Side-chain replacements in a nanobody against a peroxiredoxin

The target was a thioredoxin-dependent peroxiredoxin from Bacillota, possibly one domain of it: MLEEGMKAPDFTLPDKDGNAVRLSDYLGKKVVLYCYPKDNTPGCSRQAAAFAHYYWEFCDQGVIIIGLSKDSEASHRKFAEKYDLPFMLLSDSEHKTLEDYGVWQKKKSGGKVVRTTFLIDEKGNLEKIWRKVKPDQNAGEILSYLKQ

The starting nanobody, numbered sequentially along its chain, was: QVQLVESGGGSVQAGGSLRLSCAASGRTFSLKWMAWFRQAPGKERENVAVIGSKSSFTYYAESVKGRFTISRDNAKNTVYLQMNSLKPEDTAVYYCAAVVRAALLANQPNVYDYWGQGTQVTVSS

Predicted complex (target, then binder):
Amino acid sequence: MLEEGMKAPDFTLPDKDGNAVRLSDYLGKKVVLYCYPKDNTPGCSRQAAAFAHYYWEFCDQGVIIIGLSKDSEASHRKFAEKYDLPFMLLSDSEHKTLEDYGVWQKKKSGGKVVRTTFLIDEKGNLEKIWRKVKPDQNAGEILSYLKQ
Amino acid sequence: QVQLVESGGGSVQAGGSLRLSCAASGRTFSLKWMAWFRQAPGKERENVAVIGSKSSFTYYAESVKGRFTISRDNAKNTVYLQMNSLKPEDTAVYYCAAVVRAALLANQPNVYDYWGQGTQVTVSS
């Protein structure tokens, strides 16, 4: 189980347009990595909308927002277009990165993402972890933490 | 390719209003974000406002909230900045900018692909 103070597992994953995005390329900036179950469900749509609502306040804090799910690039492209999302969505279709982050809960058939958000500091270490988050409250609570 | 042309700049006394226009031409239906930036002499270019492709998502810098309004007319491929209650501190060259894909820190000028030539706004006391 990842804990605060540990190094965030590195990854390289495709964005909605197929560009390879590597986490360690963002050293020097804080990253909010929010892991969610599935595009276009009510909870995940509310969470994305909340991050979009606060997006500019995160930008003012110098904080990058990345959403992570197992959904395909095509699904992410449609989801981002539908909600006019300003941030990256990364596809972990084989759920390896979700497993490395300890948010993949195995089920009888397949698995499920436990809704979890990681704040990764400028050195690539886990600064704060929010587990089992309420989707519409998570963006605001992260922003409140950053402003303290 | 996208071309952006700003208009509507000029001089006004403090408390006055101006409306800037940014006409987009070329491959405009794929633009994700359009934004206004401004640069005062000796200062870095700063974001003023952003508008999304669907016009439902807008952002304003704290210094202009309540005074400036960004809007979009998709039929004309034009974005507007209505500037009310102008202050001398609003004096700057105003730039229209656009990008076709999501940006990491979209209040930063380096993430925008297309830029206009700028229009001067001068607000006198």

All structures and outcomes were predicted by computation, and none was measured by experiment.

1. The first mutant combined A to L at position 102 and N to I at position 107, both in the binder's CDR3. A102 had grazed the target's L85, P86 and F87, and N107 had hydrogen-bonded to its D60. The mutant gave a loss in predicted affinity against the starting design, which was kept. No reliable pose emerged. Removing the polar amide at 107 may have mattered, but the replacements could not be separated.

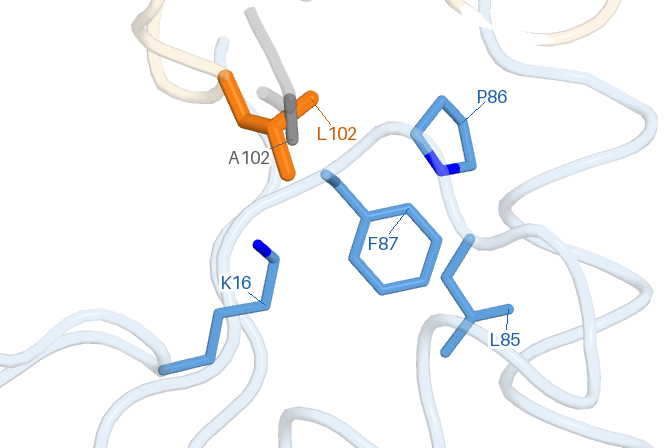
A to L at position 102 near target K16, L85, P86 and F87, with the old side chain gray, the new one orange and the target's residues blue. The close-ups each come from a single predicted structure, whose polar contacts are dashed; some don't hold up in repeat predictions, and the text doesn't count them.

2. Next came N to E at position 107 and Y to L at position 112, also in CDR3. Unlike N107, the partner of target D60, Y112 had no steady contact with the target. The pair was predicted to destabilize the complex greatly and was dropped. The binder could not be placed with confidence, though a glutamate near D60 would plausibly be repelled.

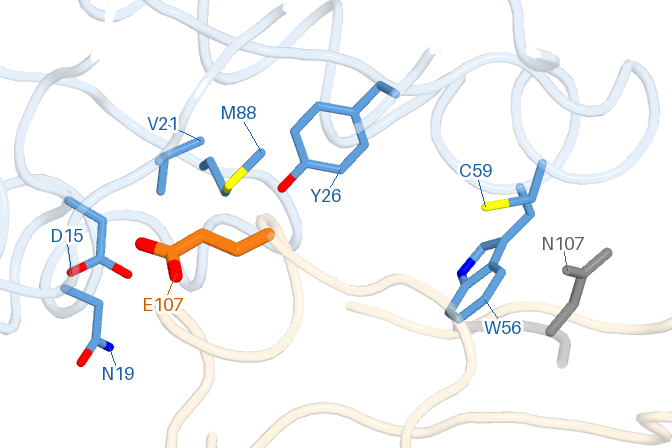
N to E at position 107, laid onto the earlier design's pose, with target residues including W56 and C59.

3. This mutant carried L to I at position 105 and N to G at position 107. In CDR3, L105 had packed against the target's K29, C59, G62 and I64, close to the bond from N107 to D60. Set against the best design so far, it was a much weaker predicted binder, with no dependable pose. Isoleucine branches nearer the backbone and may have fitted the leucine's site poorly, while glycine offered no amide side chain.

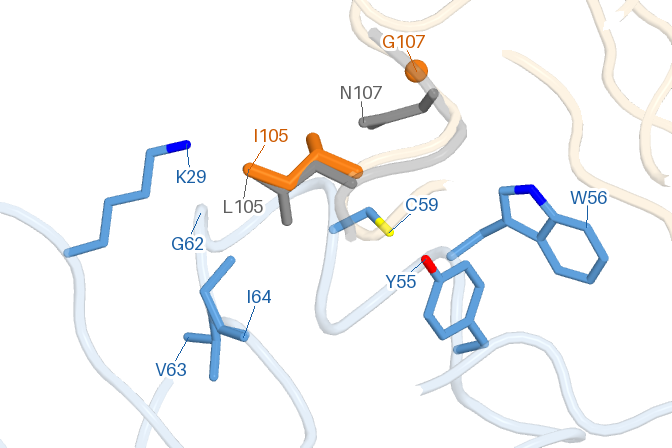
L to I at position 105 and N to G at position 107, with target K29, W56, C59, G62 and I64.

4. G to F at position 52 and Y to V at position 59, in CDR2, accompanied A to M at position 102. G52 had brushed target D84, and A102 the stretch around P86. Y59 had packed on target W56 and hydrogen-bonded to D60. Predicted affinity fell steeply, and the mutant was set aside. Without a trustworthy pose, contacts offered no explanation.

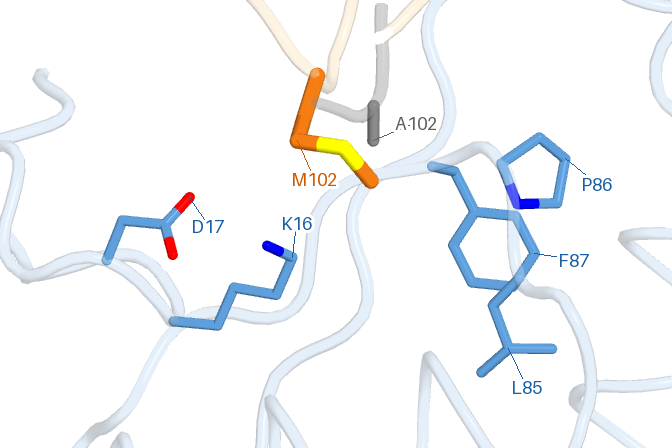
A to M at position 102, with target K16, D17, L85, P86 and F87.

5. The replacements were S to G at position 53 and Y to G at position 59, both in CDR2. S53 had hydrogen-bonded to target D84, and Y59 had engaged W56 and D60. The modelled complex was about as stable as before, so the starting design stayed. G53 bonded to D84 through its backbone, and G59 only skimmed W56. Binder A106 stopped packing on W56, and N107 traded target D60 for the backbone of C59. The bonds to D60 therefore seemed dispensable.

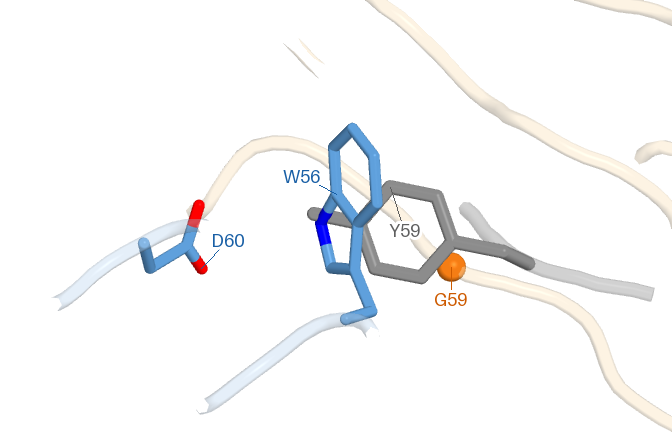
Y to G at position 59, with target W56 and D60.

6. S to G at position 53 returned, now with R to T at position 101 and Y to F at position 112 in CDR3. S53 had bonded to target D84, R101 had lightly touched D17, and Y112 had no lasting partner. The mutant was predicted to bind far more weakly than the best design so far, and its pose was uncertain. Since G53 had been tolerated in mutant 5, suspicion fell on the CDR3 replacements, although their sparse contacts did not explain the loss.

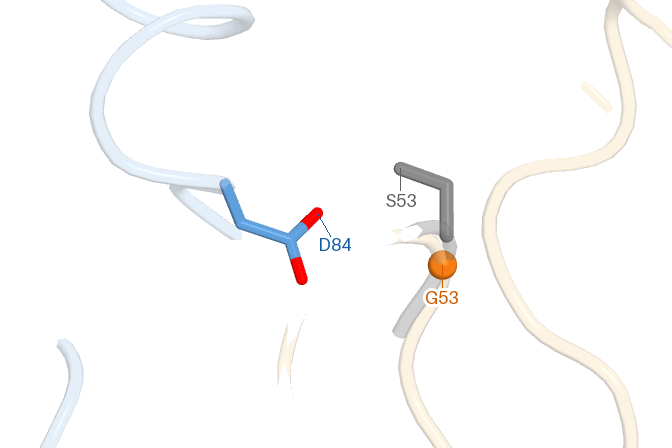
S to G at position 53, with target D84.

7. This mutant paired K to E at position 54, in CDR2, with L to W at position 105. K54 had hydrogen-bonded to the backbone of target E81 and K82, and L105 had sat among K29, C59, G62 and I64. The result was a large loss of predicted affinity, with no convincing pose. Tryptophan may have been too bulky for the site, and glutamate could have been repelled by the target's E81 and D84.

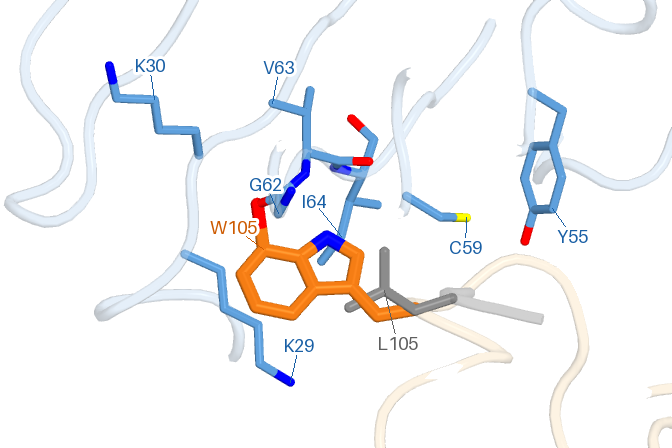
L to W at position 105, with target residues including K29, C59, G62 and I64.

8. G to E at position 52 came with N to Y at position 107. G52 had lain at the edge of target D84, and N107 had bonded to D60. These replacements strongly destabilized the predicted complex, leaving the starting design in place. No pose could be trusted, but crowding at either position, or a new negative charge beside D84, was a possible cause.

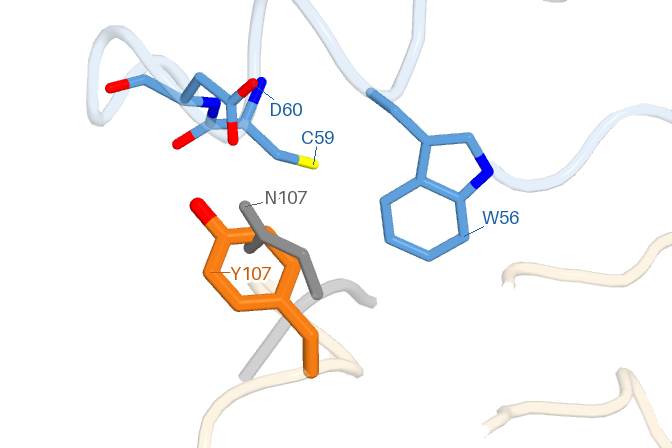
N to Y at position 107, with target W56, C59 and D60.

9. F to R at position 57, in CDR2, was combined with A to L at position 106, in CDR3. F57 had packed on target A52 and P86. A106 had packed on Y55 and W56, with a backbone hydrogen bond to Y55. The mutant was a much stronger predicted binder and became the best design so far.

R57 packed on target A52 and D84 and hydrogen-bonded to the backbone of Y83 and D84, while L106 kept the alanine's contacts. Binder Y59 gained packing on Y55 and a bond to the A52 backbone, and framework N47 met W56. Both Y59 and N107 let go of target D60. Arginine probably suited the backbone carbonyls of this acidic region, and leucine may have covered the aromatic rings better, but neither was tested alone.

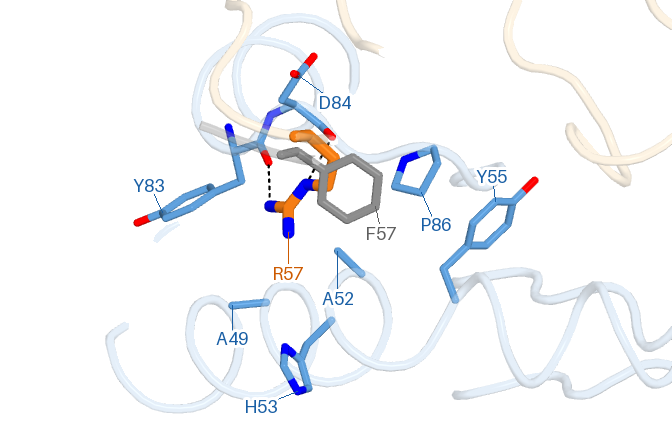
F to R at position 57, with target residues including A52, Y83, D84 and P86.

10. On this new background came Y to N at position 59 and L to V at position 105. Y59 had bonded to the target's A52 backbone and packed on Y55, W56 and P86, and L105 had spanned K29, C59, G62 and I64. Predicted affinity dropped sharply, and the pair was discarded. N59 reached only W56 and V105 only C59, and binder L106 lost its backbone bond to Y55. The shorter side chains probably left nonpolar surface uncovered.

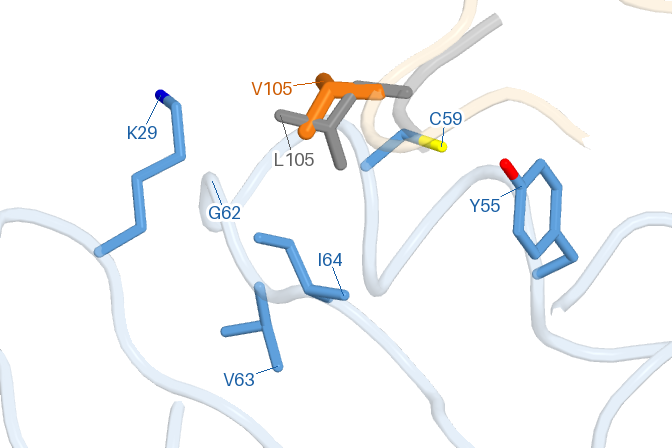
L to V at position 105, with target residues including K29, C59, G62 and I64.

11. K to N at position 32, in CDR1, joined A to L at position 102 and A to G at position 103. K32 had formed a salt bridge with target E81, A102 had no steady contact, and A103 had grazed Y55 and P86. Together the replacements stabilized the modelled complex, and all were carried forward. L102 packed on target K16 and P86, N32 brushed K16, and G103 lay loosely along Y26, I64 and P86 to M88. Binder L104 lost its packing on Y26 and M88. Glycine may have let the loop settle differently while leucine added nonpolar contact, though the credit could not be divided.

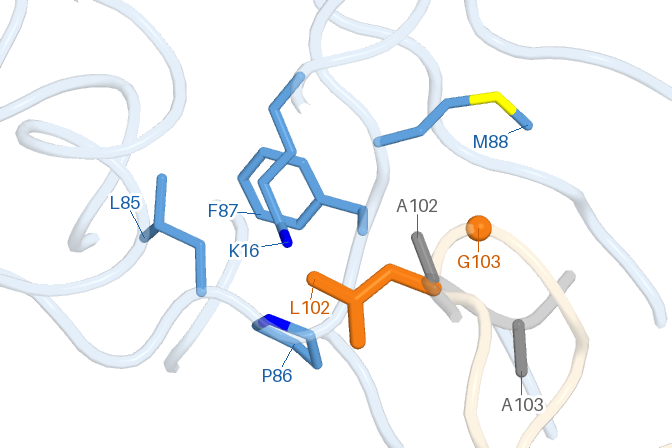
A to G at position 103 and A to L at position 102, with the old binder laid onto the new pose near target K16, P86, F87 and M88.

12. This mutant had W to F at position 33, in CDR1, and N to K at position 107. W33 had packed on target D84 and P86. N107 had packed on W56 and C59 and hydrogen-bonded to the C59 backbone. Compared with the best design so far, the mutant was a weaker predicted binder and was not kept. F33 packed on target L85 and P86. K107 made a salt bridge with D60 but left C59, and binder L106 lost its backbone bond to Y55. The salt bridge apparently did not repay those losses.

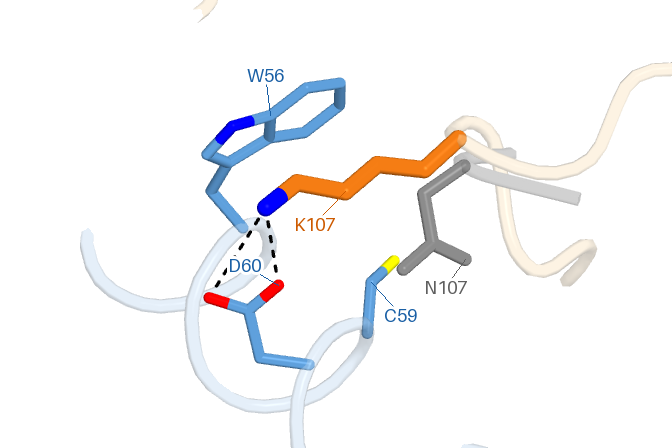
N to K at position 107, with target W56, C59 and D60.

13. W to F at position 33 was repeated, with K to S at position 54. W33 had rested on target D84 and P86, while K54 had packed on E81 and D84 and bonded to D84 through its backbone. Predicted affinity was roughly level, and mutant 11 remained the best design so far. F33 again covered L85 and P86, and S54 kept the backbone bond and added a side-chain bond to D84. This tolerance of F33 suggested that K107 had been the liability in mutant 12.

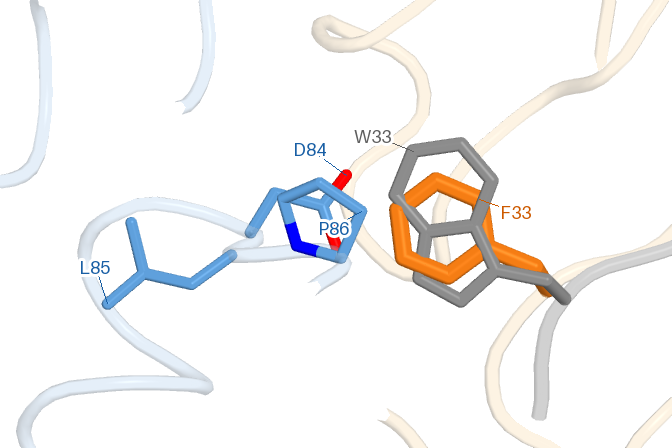
W to F at position 33, with target D84, L85 and P86.

14. S to A at position 55, in CDR2, came with L to G at position 104, in CDR3. Both old residues had hydrogen-bonded through their backbones, S55 to target D84 and L104 to target Y55. The pair was predicted to stabilize the complex and was carried forward. A55 barely reached D84, but G104 kept its bond. Binder S53 gained a bond to D84, and G103 a backbone bond to Y26. Removing a leucine that no longer packed may have freed the loop to approach Y26, although A55 could also have contributed.

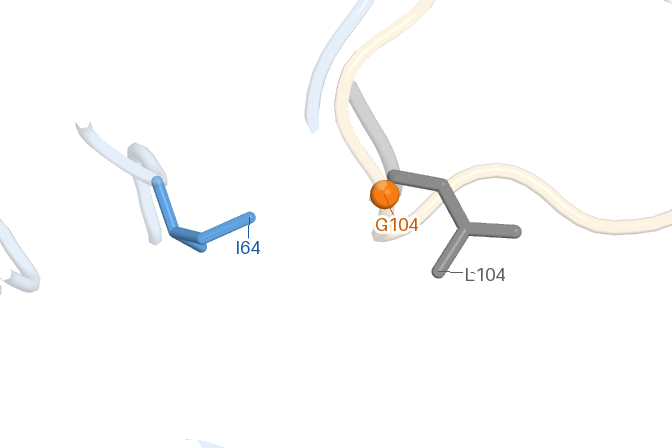
L to G at position 104, with target I64.

15. The replacements were G to S at position 52, L to R at position 106 and N to S at position 107. G52 had skimmed target D84. L106 had packed on Y55 and P86, with a backbone bond to Y55, and N107 had held W56 and C59. The mutant was expected to bind much more weakly than the best design so far and was dropped. S52 bonded to target D84 and R106 to the P86 backbone, but R106 no longer packed on P86 and S107 lost C59. The new hydrogen bonds seemed a poor exchange for the lost packing.

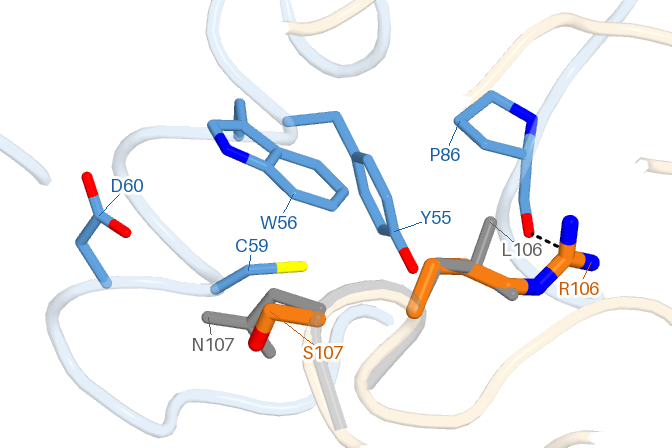
L to R at position 106 and N to S at position 107, with target Y55, W56, C59, D60 and P86.

16. L to G at position 102 was paired with L to T at position 106. Both leucines had packed on target P86, and L106 had also packed on and bonded to Y55. The predicted loss of affinity was large, so neither was adopted. G102 hardly touched P86, and T106 packed on Y55, W56 and C59 without the backbone bond. Binder W33 also lost packing on D84 and L85. Uncovering P86 from both positions was a likely cause.

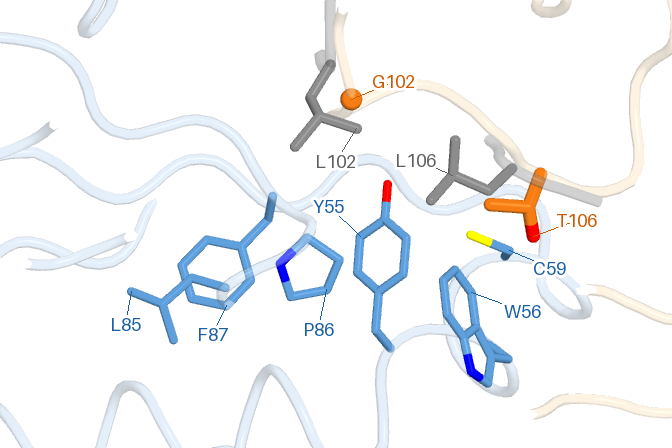
L to T at position 106 and L to G at position 102, with target residues including Y55, W56 and P86.

17. V to L at position 50, in CDR2, accompanied L to H at position 106 and N to R at position 107. V50 had packed on target W56, L106 on Y55 and P86, and N107 on W56 and C59. The modelled complex was greatly destabilized, and the mutant was rejected. L50 stayed on W56, while H106 engaged Y55 but not P86. R107 formed a salt bridge with D60 but lacked the bond to the C59 backbone, and binder G103 lost its bond to Y26. Again, polar contacts apparently failed to make up for the original fit.

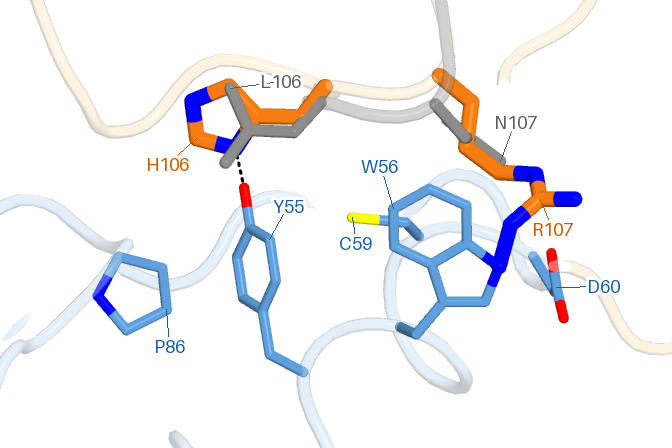
L to H at position 106 and N to R at position 107, with target Y55, W56, C59, D60 and P86.

18. Y to V at position 59 was combined with L to S at position 105. Y59 had engaged target A52, Y55, W56 and P86, and L105 had packed on K29, C59, G62 and I64. Against the best design so far, this was a far weaker predicted binder. V59 retained only W56 and S105 only C59, and binder N107 lost its bond to the C59 backbone. As in mutant 10, reduced packing was the probable reason. Position 105 was the stronger suspect, because even G59 had been tolerated in mutant 5, though on a different background.

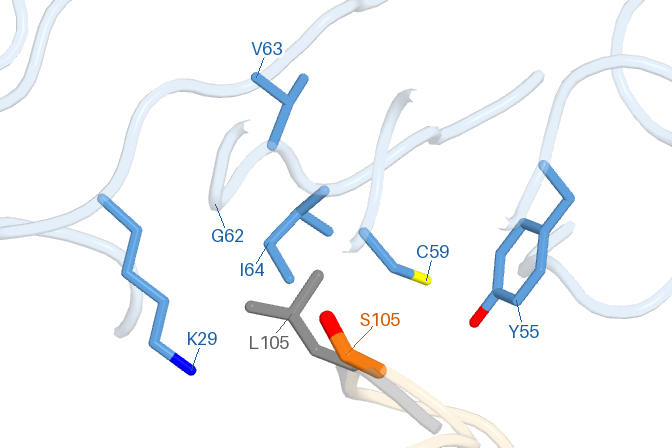
L to S at position 105, with target residues including K29, C59, G62 and I64.

The best design overall was mutant 14, which carried N32, A55, R57, L102, G103, G104 and L106. Its interface was modelled with confidence, and it was predicted to bind far more strongly than the starting nanobody.

Its sequence was: QVQLVESGGGSVQAGGSLRLSCAASGRTFSLNWMAWFRQAPGKERENVAVIGSKASRTYYAESVKGRFTISRDNAKNTVYLQMNSLKPEDTAVYYCAAVVRLGGLLNQPNVYDYWGQGTQVTVSS

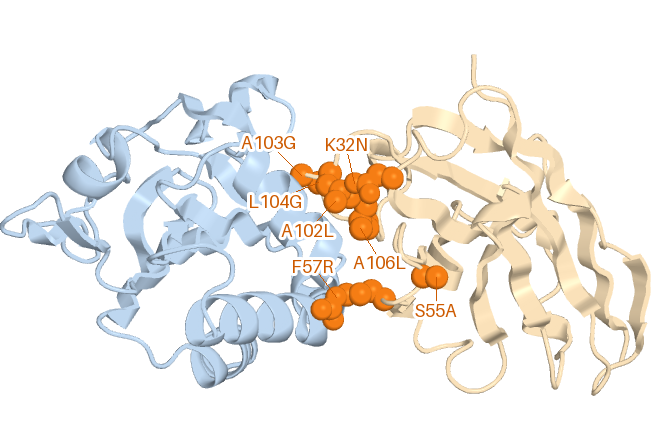
The whole final complex, with the target pale blue, the binder pale orange and the side chains that differ from the start as orange spheres.

The predictions favored a binder that covered the target's nonpolar surface with CDR3 leucines: L105 against K29, C59, G62 and I64, L106 against Y55 and P86, and L102 against P86. Between the leucines they favored glycines at 103 and 104, whose backbones bonded to target Y26 and Y55. They also favored the small amide of N107, packed on target W56 and bonded to the C59 backbone. Binder V50 and Y59 added cover on W56, R101 made a salt bridge with target D15, and either W or F at position 33 served against P86.

Around target D84, the predictions favored hydrogen-bond donors from CDR2, with R57 reaching the backbone of Y83 and D84, supported by S53, S56 and the backbone at position 54. They disfavored mutants that changed the size or shape of L105, put a polar side chain at 106, enlarged G52, introduced glutamate near the target's acidic residues or replaced N107, even for a salt bridge with D60. Because replacements always came in groups, these preferences remained inferences about the individual positions.